Client: What are we starting from, and how does it sit?

Consultant: An antibody Fv against a cupin domain-containing protein from Shewanella.

Target: MFRWFGYLPEGQWYDQTQHEWVMLLKGEVTLEFEQGDSVTLTPGDYLTIVPHQKHRVASTSKSSETLWLAVFYD

Starting design: VH: EVQLVESGGGLIQPGGSLRLSCVVSGFTISNYSTSWIRQAPGKGLEWVSVIQIQGIIKYADSVKGRFTISRDSSQNTLYLQMNSLRAEDTAVYYCARMSSKSPAWGQGTLVTVSS VL: DIQMTQSPSPLSASVGDRVTITCQASQDIENYLNWYQQKPGKAPKLLIHDADTLQAGVPSRFSGSGSGTDFTFTISSLQPEDIATYYCQQSLRHPRTFGGGTKVEIK

Here is the predicted structure of the unmutated complex.
């Protein structure tokens, strides 16, 4: 299962009800969380986003495609 | 009160190993990105490594393969294992939480690599 | 990696002068730029984050502006306690990268 994350302007957030496990397959991405630190992912990095943990894609690589693998679960 | 306290610096010969520690208080280390930044005497700041939330680690190219960042959440401590040390690794090493909302830096610990 | 080019260095000015330091990023970093002050023998202190936002407790004579690749740090009226080295630092990506520093001196 996979999904594409779109850029959101500062102050706008994704907020979902499921756990989300994401791995970056191509590119470079900085995720920003409403609470806590930003995190930078490169290919092979993964993390879990818990329900209602507000987040956004703050940046992506300009020189390559961005490809994610996402798994949503309860 | 947030505090970061580095230790483990000293004089070491080229090719040697040294382990730096940073004991943090006032926050849980696993909830923040915590970095090592170094400054050679009379020079500017150089980022060395970070361990991010969920254990996502990055290194500067100049230290990749020689340095290992880690943390122990039960001791609230960040580590930097430095192997194959070179003269150019001589610097004050700072432990820092570089979050813009709640920045905190330690006092630094000096590592001197010299014959 | 994102290179940060900072000027001038060094800088001499008189008390009361307006001091301006510039920083140029090698690629677009939006507003992800910080300004640090470092006094001799001390750890760096964050003054400004996100290009223009002052940290709590930082005097209002300090300011920052810019976005994209060109950024400016200003001390509106230099005080004796402002003698320090100032660094810009991009916070968009790892490796975090710093400018070369601007040592501000009183003449």
């Amino acid at each position: 299962m996979f999904r594409w994350f779109g850029y959101l302007p500062e102050g706008q957030w994704y907020d979902q009800t499921q756990h989300e496990w994401v791995m970056l397959l191509k590119g470079e991405v900085t995720l920003e969380f409403e609470q806590g630190d930003s995190v930078t992912l490169t290919p092979g990095d993964y993390l879990t986003i818990v329900p209602h943990q507000k987040h956004r894609v703050a940046s992506t690589s300009k020189s390559s495609e961005t490809l994610w693998l996402a798994v949503f679960y309860d | 009160e947030v505090q970061l306290v580095e230790s483990g610096g000293g004089l070491i010969q080229p090719g040697g190993s040294l382990r730096l520690s940073c004991v943090v208080s006032g926050f849980t280390i696993s909830n923040y990105s915590t970095s090592w930044i170094r400054q050679a005497p009379g020079k500017g700041l150089e980022w060395v490594s970070v361990i991010q939330i969920q254990g996502i680690i990055k290194y500067a190219d100049s230290v990749k393969g020689r340095f290992t960042i880690s943390r122990d959440s039960s001791q609230n401590t960040l580590y930097l294992q430095m192997n194959s040390l070179r003269a150019e690794d001589t610097a004050v090493y700072y432990c820092a939480r570089m979050s813009s909302k709640s920045p905190a830096w330690g006092q630094g610990t000096l590592v001197t690599v010299s014959s | 990696d994102i290179q940060m080019t900072q000027s001038p260095s060094p800088l001499s000015a008189s008390v009361g002068d307006r001091v301006t330091i510039t920083c140029q990023a090698s690629q677009d970093i939006e507003n992800y730029l910080n300004w640090y002050q470092q006094k001799p023998g001390k750890a760096p202190k964050l003054l400004i984050h996100d290009a223009d936002t002052l940290q709590a407790g930082v005097p209002s004579r300090f300011s920052g502006s810019g976005s994209g690749t060109d950024f400016t740090f200003t001390i509106s009226s230099l005080q004796p306690e402002d003698i320090a080295t100032y660094y810009c630092q991009q916070s968009l990506r790892h490796p975090r990268t710093f400018g070369g520093g601007t040592k501000v001196e009183i003449k």

The structures are models, so every effect on binding is a prediction rather than a measurement. Numbering runs sequentially along each chain. Heavy CDR-H1 meets target Asp37, and CDR-H2 lies across the strands bearing target Phe33, Val39 and Leu47. The light chain reaches target Glu28, Thr30 and the stretch from Arg56 to Thr60.

Client: Take heavy Ser33 to His, in CDR-H1. The serine's backbone hydrogen-bonds to target Asp37.

Consultant: The calculation strongly disfavors it, and no reliable pose emerges. A backbone bond needs no particular side chain, so the ring may simply lack room.

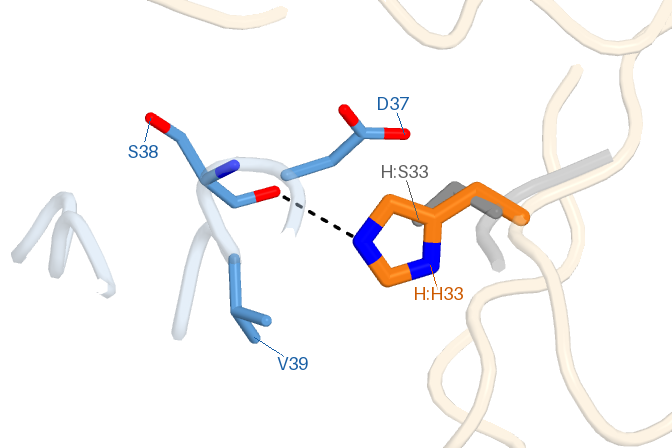
Heavy Ser33 to His near target Asp37, Ser38 and Val39, with the old side chain gray, the new one orange and target residues blue. Here and below, any dashes link polar atoms that lie close in one sampled model; the text goes by what most predictions agree on, which may be fewer bonds.

Client: What about heavy Ile53 to Phe, in CDR-H2? The isoleucine rests on target Phe33 and Val39.

Consultant: Predicted affinity decreases. Phenylalanine keeps both contacts and adds target Gly36, but heavy Gln54 loses its bond to the target Thr48 backbone. The larger ring probably nudges the loop aside.

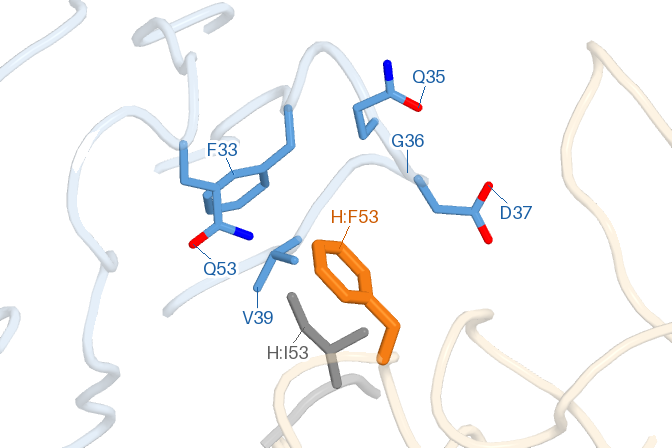
Heavy Ile53 to Phe, with target Phe33, Gly36 and Val39.

Client: And light Asn31 to Asp, in CDR-L1, where asparagine just grazes target Glu10?

Consultant: Predicted affinity is essentially unchanged. The aspartate makes no lasting contact, so the position seems peripheral. The starting design remains the parent, the best so far, on which each step builds.

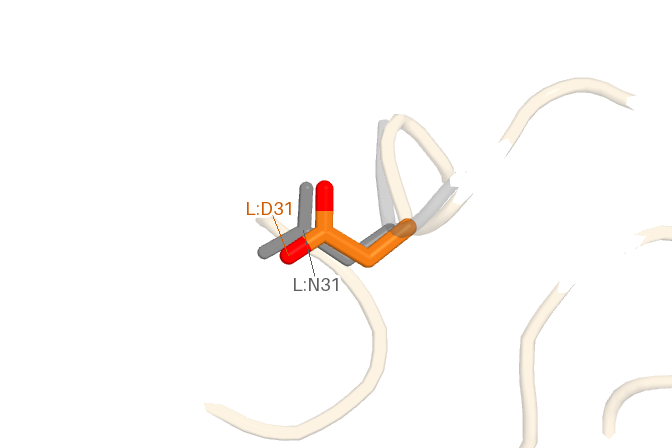
Light Asn31 to Asp, with the old binder laid onto the new pose and no target residue close enough to draw.

Client: Suppose we combine heavy Ser33 to Leu, heavy Gln54 to Asn and light Leu92 to Ser. Ser33 bonds to target Asp37, Gln54 to target Thr48 while touching Leu47, and Leu92, in CDR-L3, to target Thr30 while touching Ser59.

Consultant: The set is heavily disfavored by the calculation, with no dependable pose. Crowding at heavy 33 would fit the histidine result, but shortening the other two side chains could matter as much.

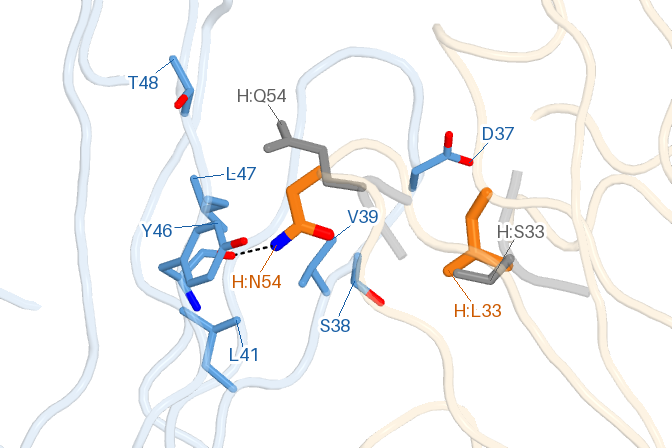
Heavy Gln54 to Asn and Ser33 to Leu, with target Asp37, Leu47 and Thr48.

Client: How about heavy Ser33 to Asp alone, at that backbone bond to target Asp37?

Consultant: Predicted affinity decreases sharply, and the pose is again uncertain. Two neighboring carboxylates could repel, though limited space would account for all three replacements.

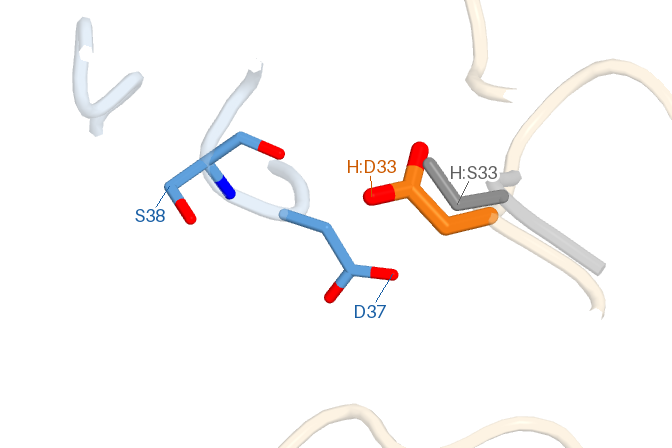
Heavy Ser33 to Asp, beside target Asp37 and Ser38.

Client: Consider heavy Gln52 to Lys, in CDR-H2. The glutamine lies against target Val39 and bonds to the Thr40 backbone.

Consultant: That is strongly disfavored by the calculation, which finds no convincing pose. An amide can both donate and accept hydrogen bonds along a strand edge; lysine only donates, and might bury a charge.

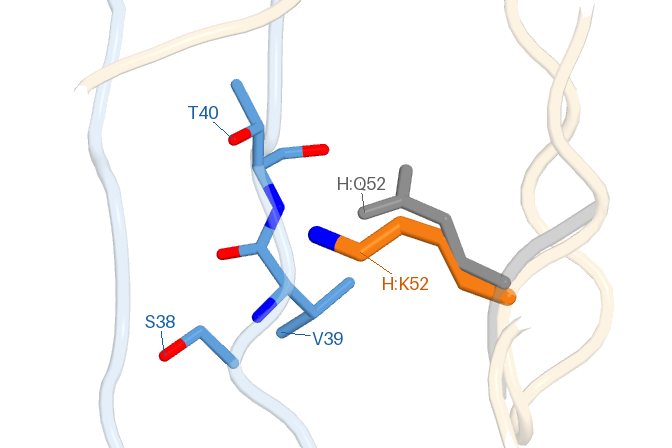
Heavy Gln52 to Lys, with the variant laid onto the earlier pose near target Ser38, Val39 and Thr40.

Client: What of light Tyr32 to Trp, in CDR-L1? The tyrosine hydrogen-bonds to target Arg56.

Consultant: Predicted affinity increases, making this the parent. Tryptophan trades that bond for packing on target Glu32 and Ala58. Light Glu30 gains a bond to target Tyr7, while heavy Ile56 leaves target Leu47. The broader ring likely covers this strand surface better.

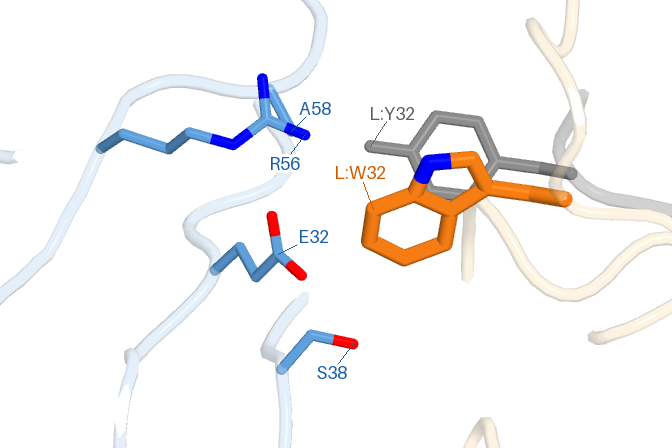
Light Tyr32 to Trp, with target Glu32, Ser38, Arg56 and Ala58.

Client: Then heavy Ser99 to Arg, in CDR-H3, where serine only brushes target Asp37?

Consultant: The calculation shows no real preference, so the parent stays. Arginine touches target Asp37 and bonds to the Gly36 backbone, and light His94 settles against target Thr40. However, light Glu30 loses target Tyr7 and light Trp32 loses target Glu32, perhaps cancelling the gains.

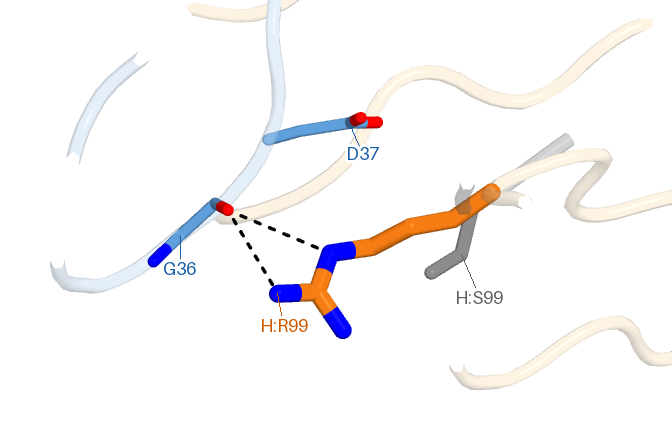
Heavy Ser99 to Arg, beside target Gly36 and Asp37.

Client: Try light Leu92 to Tyr, Arg93 to Asn and Arg96 to Tyr, all in CDR-L3. Leu92 contacts target Thr30 and Ser59. Arg93 salt-bridges target Glu28 and bonds to Ser59 and Thr60; Arg96 salt-bridges target Asp37 and bonds to Ser38.

Consultant: Together they are disfavored by the calculation. Tyr92 reaches target Lys62 but drops the Thr30 bond, Asn93 keeps just a hydrogen bond to target Glu28, and Tyr96 hardly meets the target. Light His94 also loses its backbone bond to target Thr40. The loop seems less well anchored, though no single substitution can be blamed.

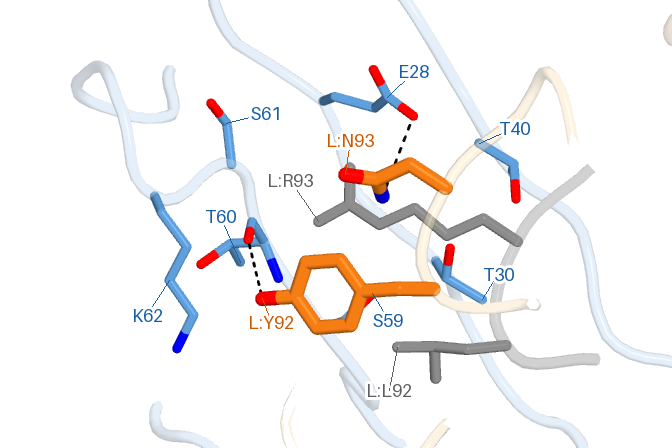
Light Arg93 to Asn and Leu92 to Tyr, with target Glu28, Thr30, Ser59 and Lys62.

Client: And light Asp28 to Gln, in CDR-L1? The aspartate skims target Lys62.

Consultant: Predicted affinity holds about level, and the parent is kept. Glutamine finds no stable partner, suggesting the charge contributes little here.

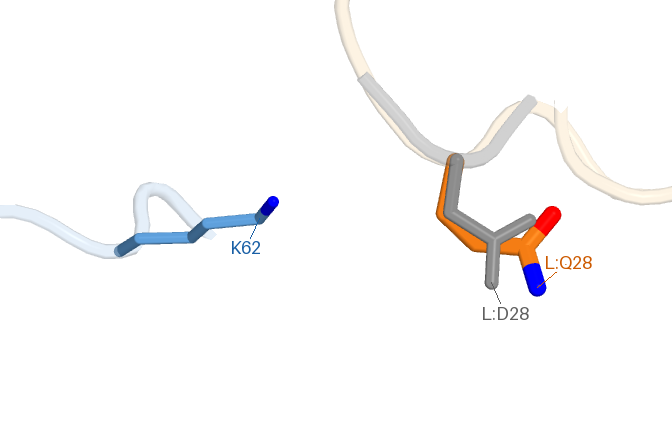
Light Asp28 to Gln, near target Lys62.

Client: What about heavy Met98 to Ile with light Leu92 to Ile and light His94 to Val? Met98, in CDR-H3, has no regular target contact. Leu92 meets target Thr30 and Ser59, and His94's backbone bonds to target Thr40.

Consultant: The calculation favors the trio, which becomes the parent. Ile98 stays off the target, Ile92 preserves both contacts, and Val94 keeps its bond while adding packing on target Thr40. Heavy Lys58 now leans on target Thr42, light Arg93 on target Ser61, and light Ser26 bonds to target Lys62. Beta-branched residues may steady the loops, but the credit belongs to the group.

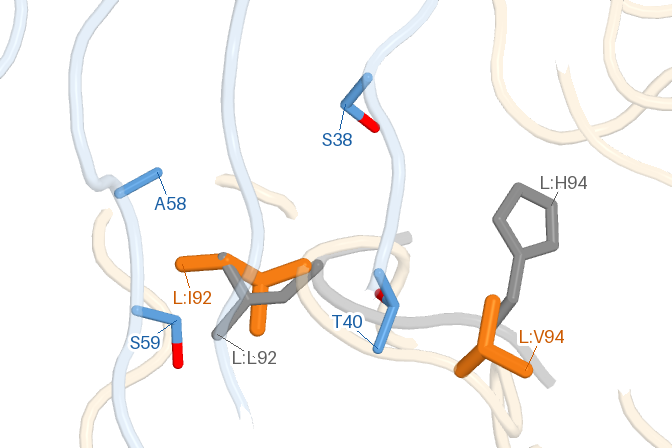
Light Leu92 to Ile and His94 to Val, with target Ser38, Thr40, Ala58 and Ser59.

Client: Take heavy Lys58 to Leu, in CDR-H2. The lysine salt-bridges target Asp45 and both touches and hydrogen-bonds to Thr42.

Consultant: There is a large decrease in predicted affinity. Leucine only grazes target Thr40 and Thr42, and the new contacts to target Ser61 and Lys62 vanish. This polar patch appears to need lysine's reach and charge.

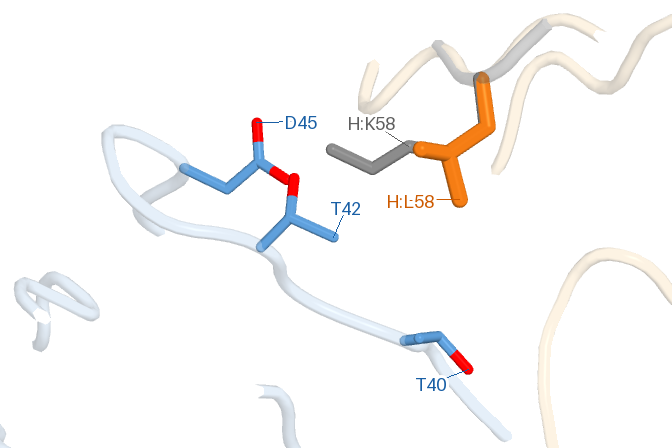
Heavy Lys58 to Leu, with target Thr40, Thr42 and Asp45.

Client: Suppose light Asn31 to Gln, Trp32 to Tyr and Arg93 to Tyr go in together. Asn31 grazes target Glu10, Trp32 covers target Glu32, Ser38 and Ala58, and Arg93 meets target Ser59, Thr60 and Ser61.

Consultant: Predicted affinity decreases. Gln31 has no steady partner, Tyr32 bonds to target Arg56 and Ala58, and Tyr93 touches target Glu28 and bonds to Ser59 and Thr60. Light Val94 loses its bond to target Thr40, and light Asp50 nears the like-charged target Glu10. Giving up tryptophan plausibly contributes, given its earlier advantage.

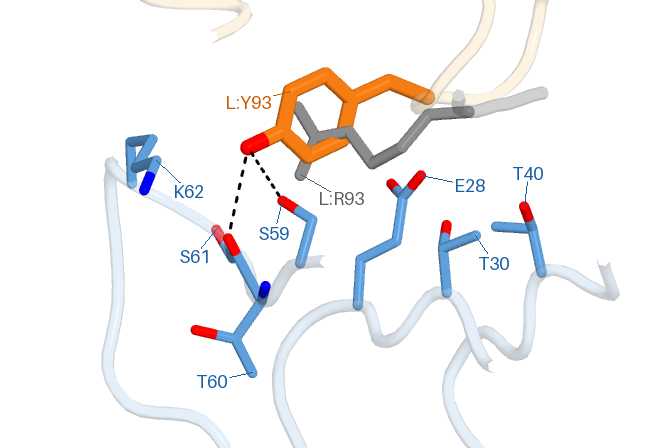
Light Arg93 to Tyr, with target Glu28, Ser59, Thr60 and Ser61.

Client: And heavy Lys58 to Arg, heavy Ser100 to Ala and light Val94 to Trp? Lys58 holds target Thr42 and Asp45, Ser100 in CDR-H3 has no consistent contact, and Val94 sits on target Thr40.

Consultant: The calculation strongly disfavors this combination and settles on no trustworthy pose. Two bulkier side chains may crowd the same stretch of target, but their effects cannot be separated.

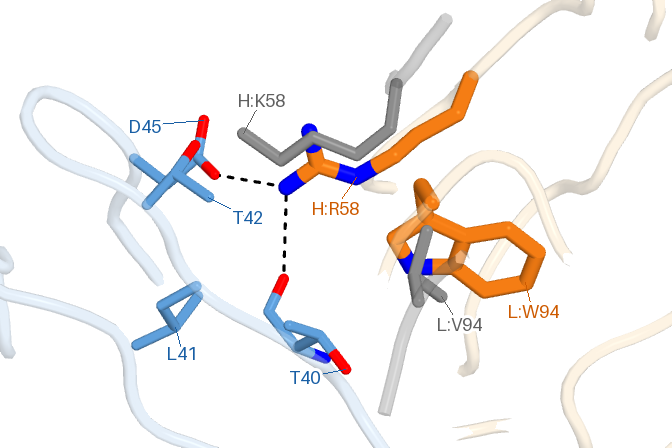
Heavy Lys58 to Arg and light Val94 to Trp, with target Thr40, Thr42 and Asp45.

Client: How about light Arg96 to Gln? In this parent, the arginine hydrogen-bonds to target Ser38.

Consultant: It is favored by the calculation and carried forward. Glutamine makes no persistent target contact, so the contacts do not explain the gain. Possibly one bond is too little to repay confining a large, charged side chain.

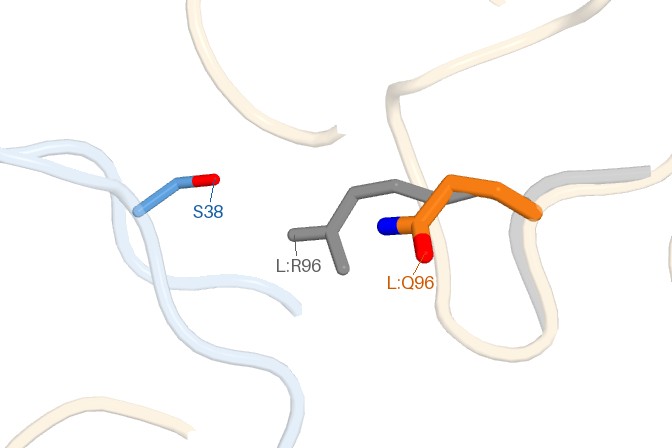
Light Arg96 to Gln, near target Ser38.

Client: What about light Trp32 to Leu, where the ring spans target Glu32, Ser38 and Ala58?

Consultant: Predicted affinity decreases steeply. Leucine merely brushes target Glu10, and light Ile92 loses its bond to target Thr30. A broad aromatic face seems to matter more than hydrophobicity alone.

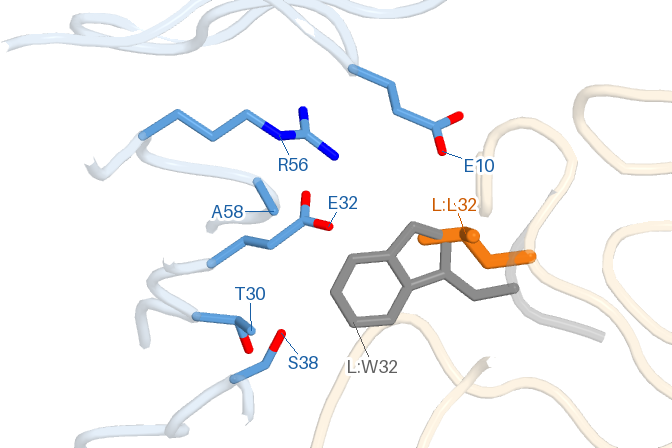
Light Trp32 to Leu, with target Glu10, Glu32, Ser38 and Ala58.

Client: And light Arg93 to Tyr by itself? The arginine salt-bridges target Glu28, bonds to the Thr60 backbone and touches Ser61.

Consultant: The calculation disfavors it by a wide margin. Tyrosine only rests on target Ser59, and heavy Ser99 loses a bond to target Asp37. A rigid, neutral ring apparently cannot replace arginine's polar network.

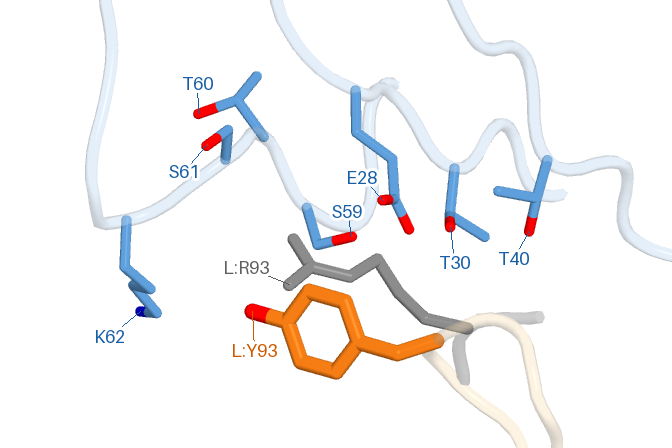
Light Arg93 to Tyr, with target Glu28, Ser59, Thr60 and Ser61.

Client: What about light Arg93 to Asn, starting from those same contacts with target Glu28, Thr60 and Ser61?

Consultant: Predicted affinity decreases, though less than with tyrosine. Asparagine bonds to target Thr30 and Ser59, which may partly compensate, but lacks the charge for a salt bridge.

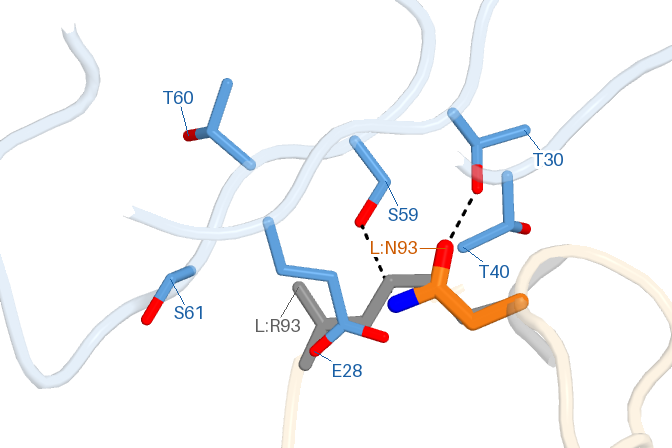
Light Arg93 to Asn, with target Glu28, Thr30, Ser59 and Thr60.

Client: Which design comes out best overall?

Consultant: The current parent, carrying heavy Met98 to Ile and light Tyr32 to Trp, Leu92 to Ile, His94 to Val and Arg96 to Gln. Its predicted affinity is far above the start's, and its interface is modeled with confidence.

Final design: VH: EVQLVESGGGLIQPGGSLRLSCVVSGFTISNYSTSWIRQAPGKGLEWVSVIQIQGIIKYADSVKGRFTISRDSSQNTLYLQMNSLRAEDTAVYYCARISSKSPAWGQGTLVTVSS VL: DIQMTQSPSPLSASVGDRVTITCQASQDIENWLNWYQQKPGKAPKLLIHDADTLQAGVPSRFSGSGSGTDFTFTISSLQPEDIATYYCQQSIRVPQTFGGGTKVEIK

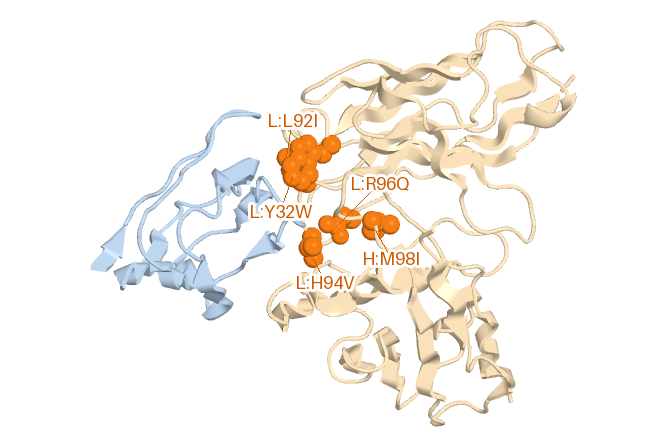
The whole final complex, with the target pale blue, the binder pale orange and side chains that differ from the start as orange spheres.

Client: So what does this target want from a binder?

Consultant: On the heavy chain, the predictions favor small Ser33 beside target Asp37, Gln52 along the target Thr40 backbone, aliphatic Ile53 on target Phe33 and Val39, and Lys58 paired with target Asp45. On the light chain, they favor broad Trp32 over target Glu32 and Ala58, Arg93 reaching target Glu28, and neutral glutamine over arginine at 96. Light Ile92 and Val94, against target Ser59 and Thr40, are supported only as a set with heavy Ile98.

The predictions argue against bulk or charge at heavy 33, lysine at heavy 52, phenylalanine at heavy 53, a smaller side chain at light 32, and removing the positive charge at heavy 58 or light 93. The single substitutions at light 28, light 31 and heavy 99 make little predicted difference.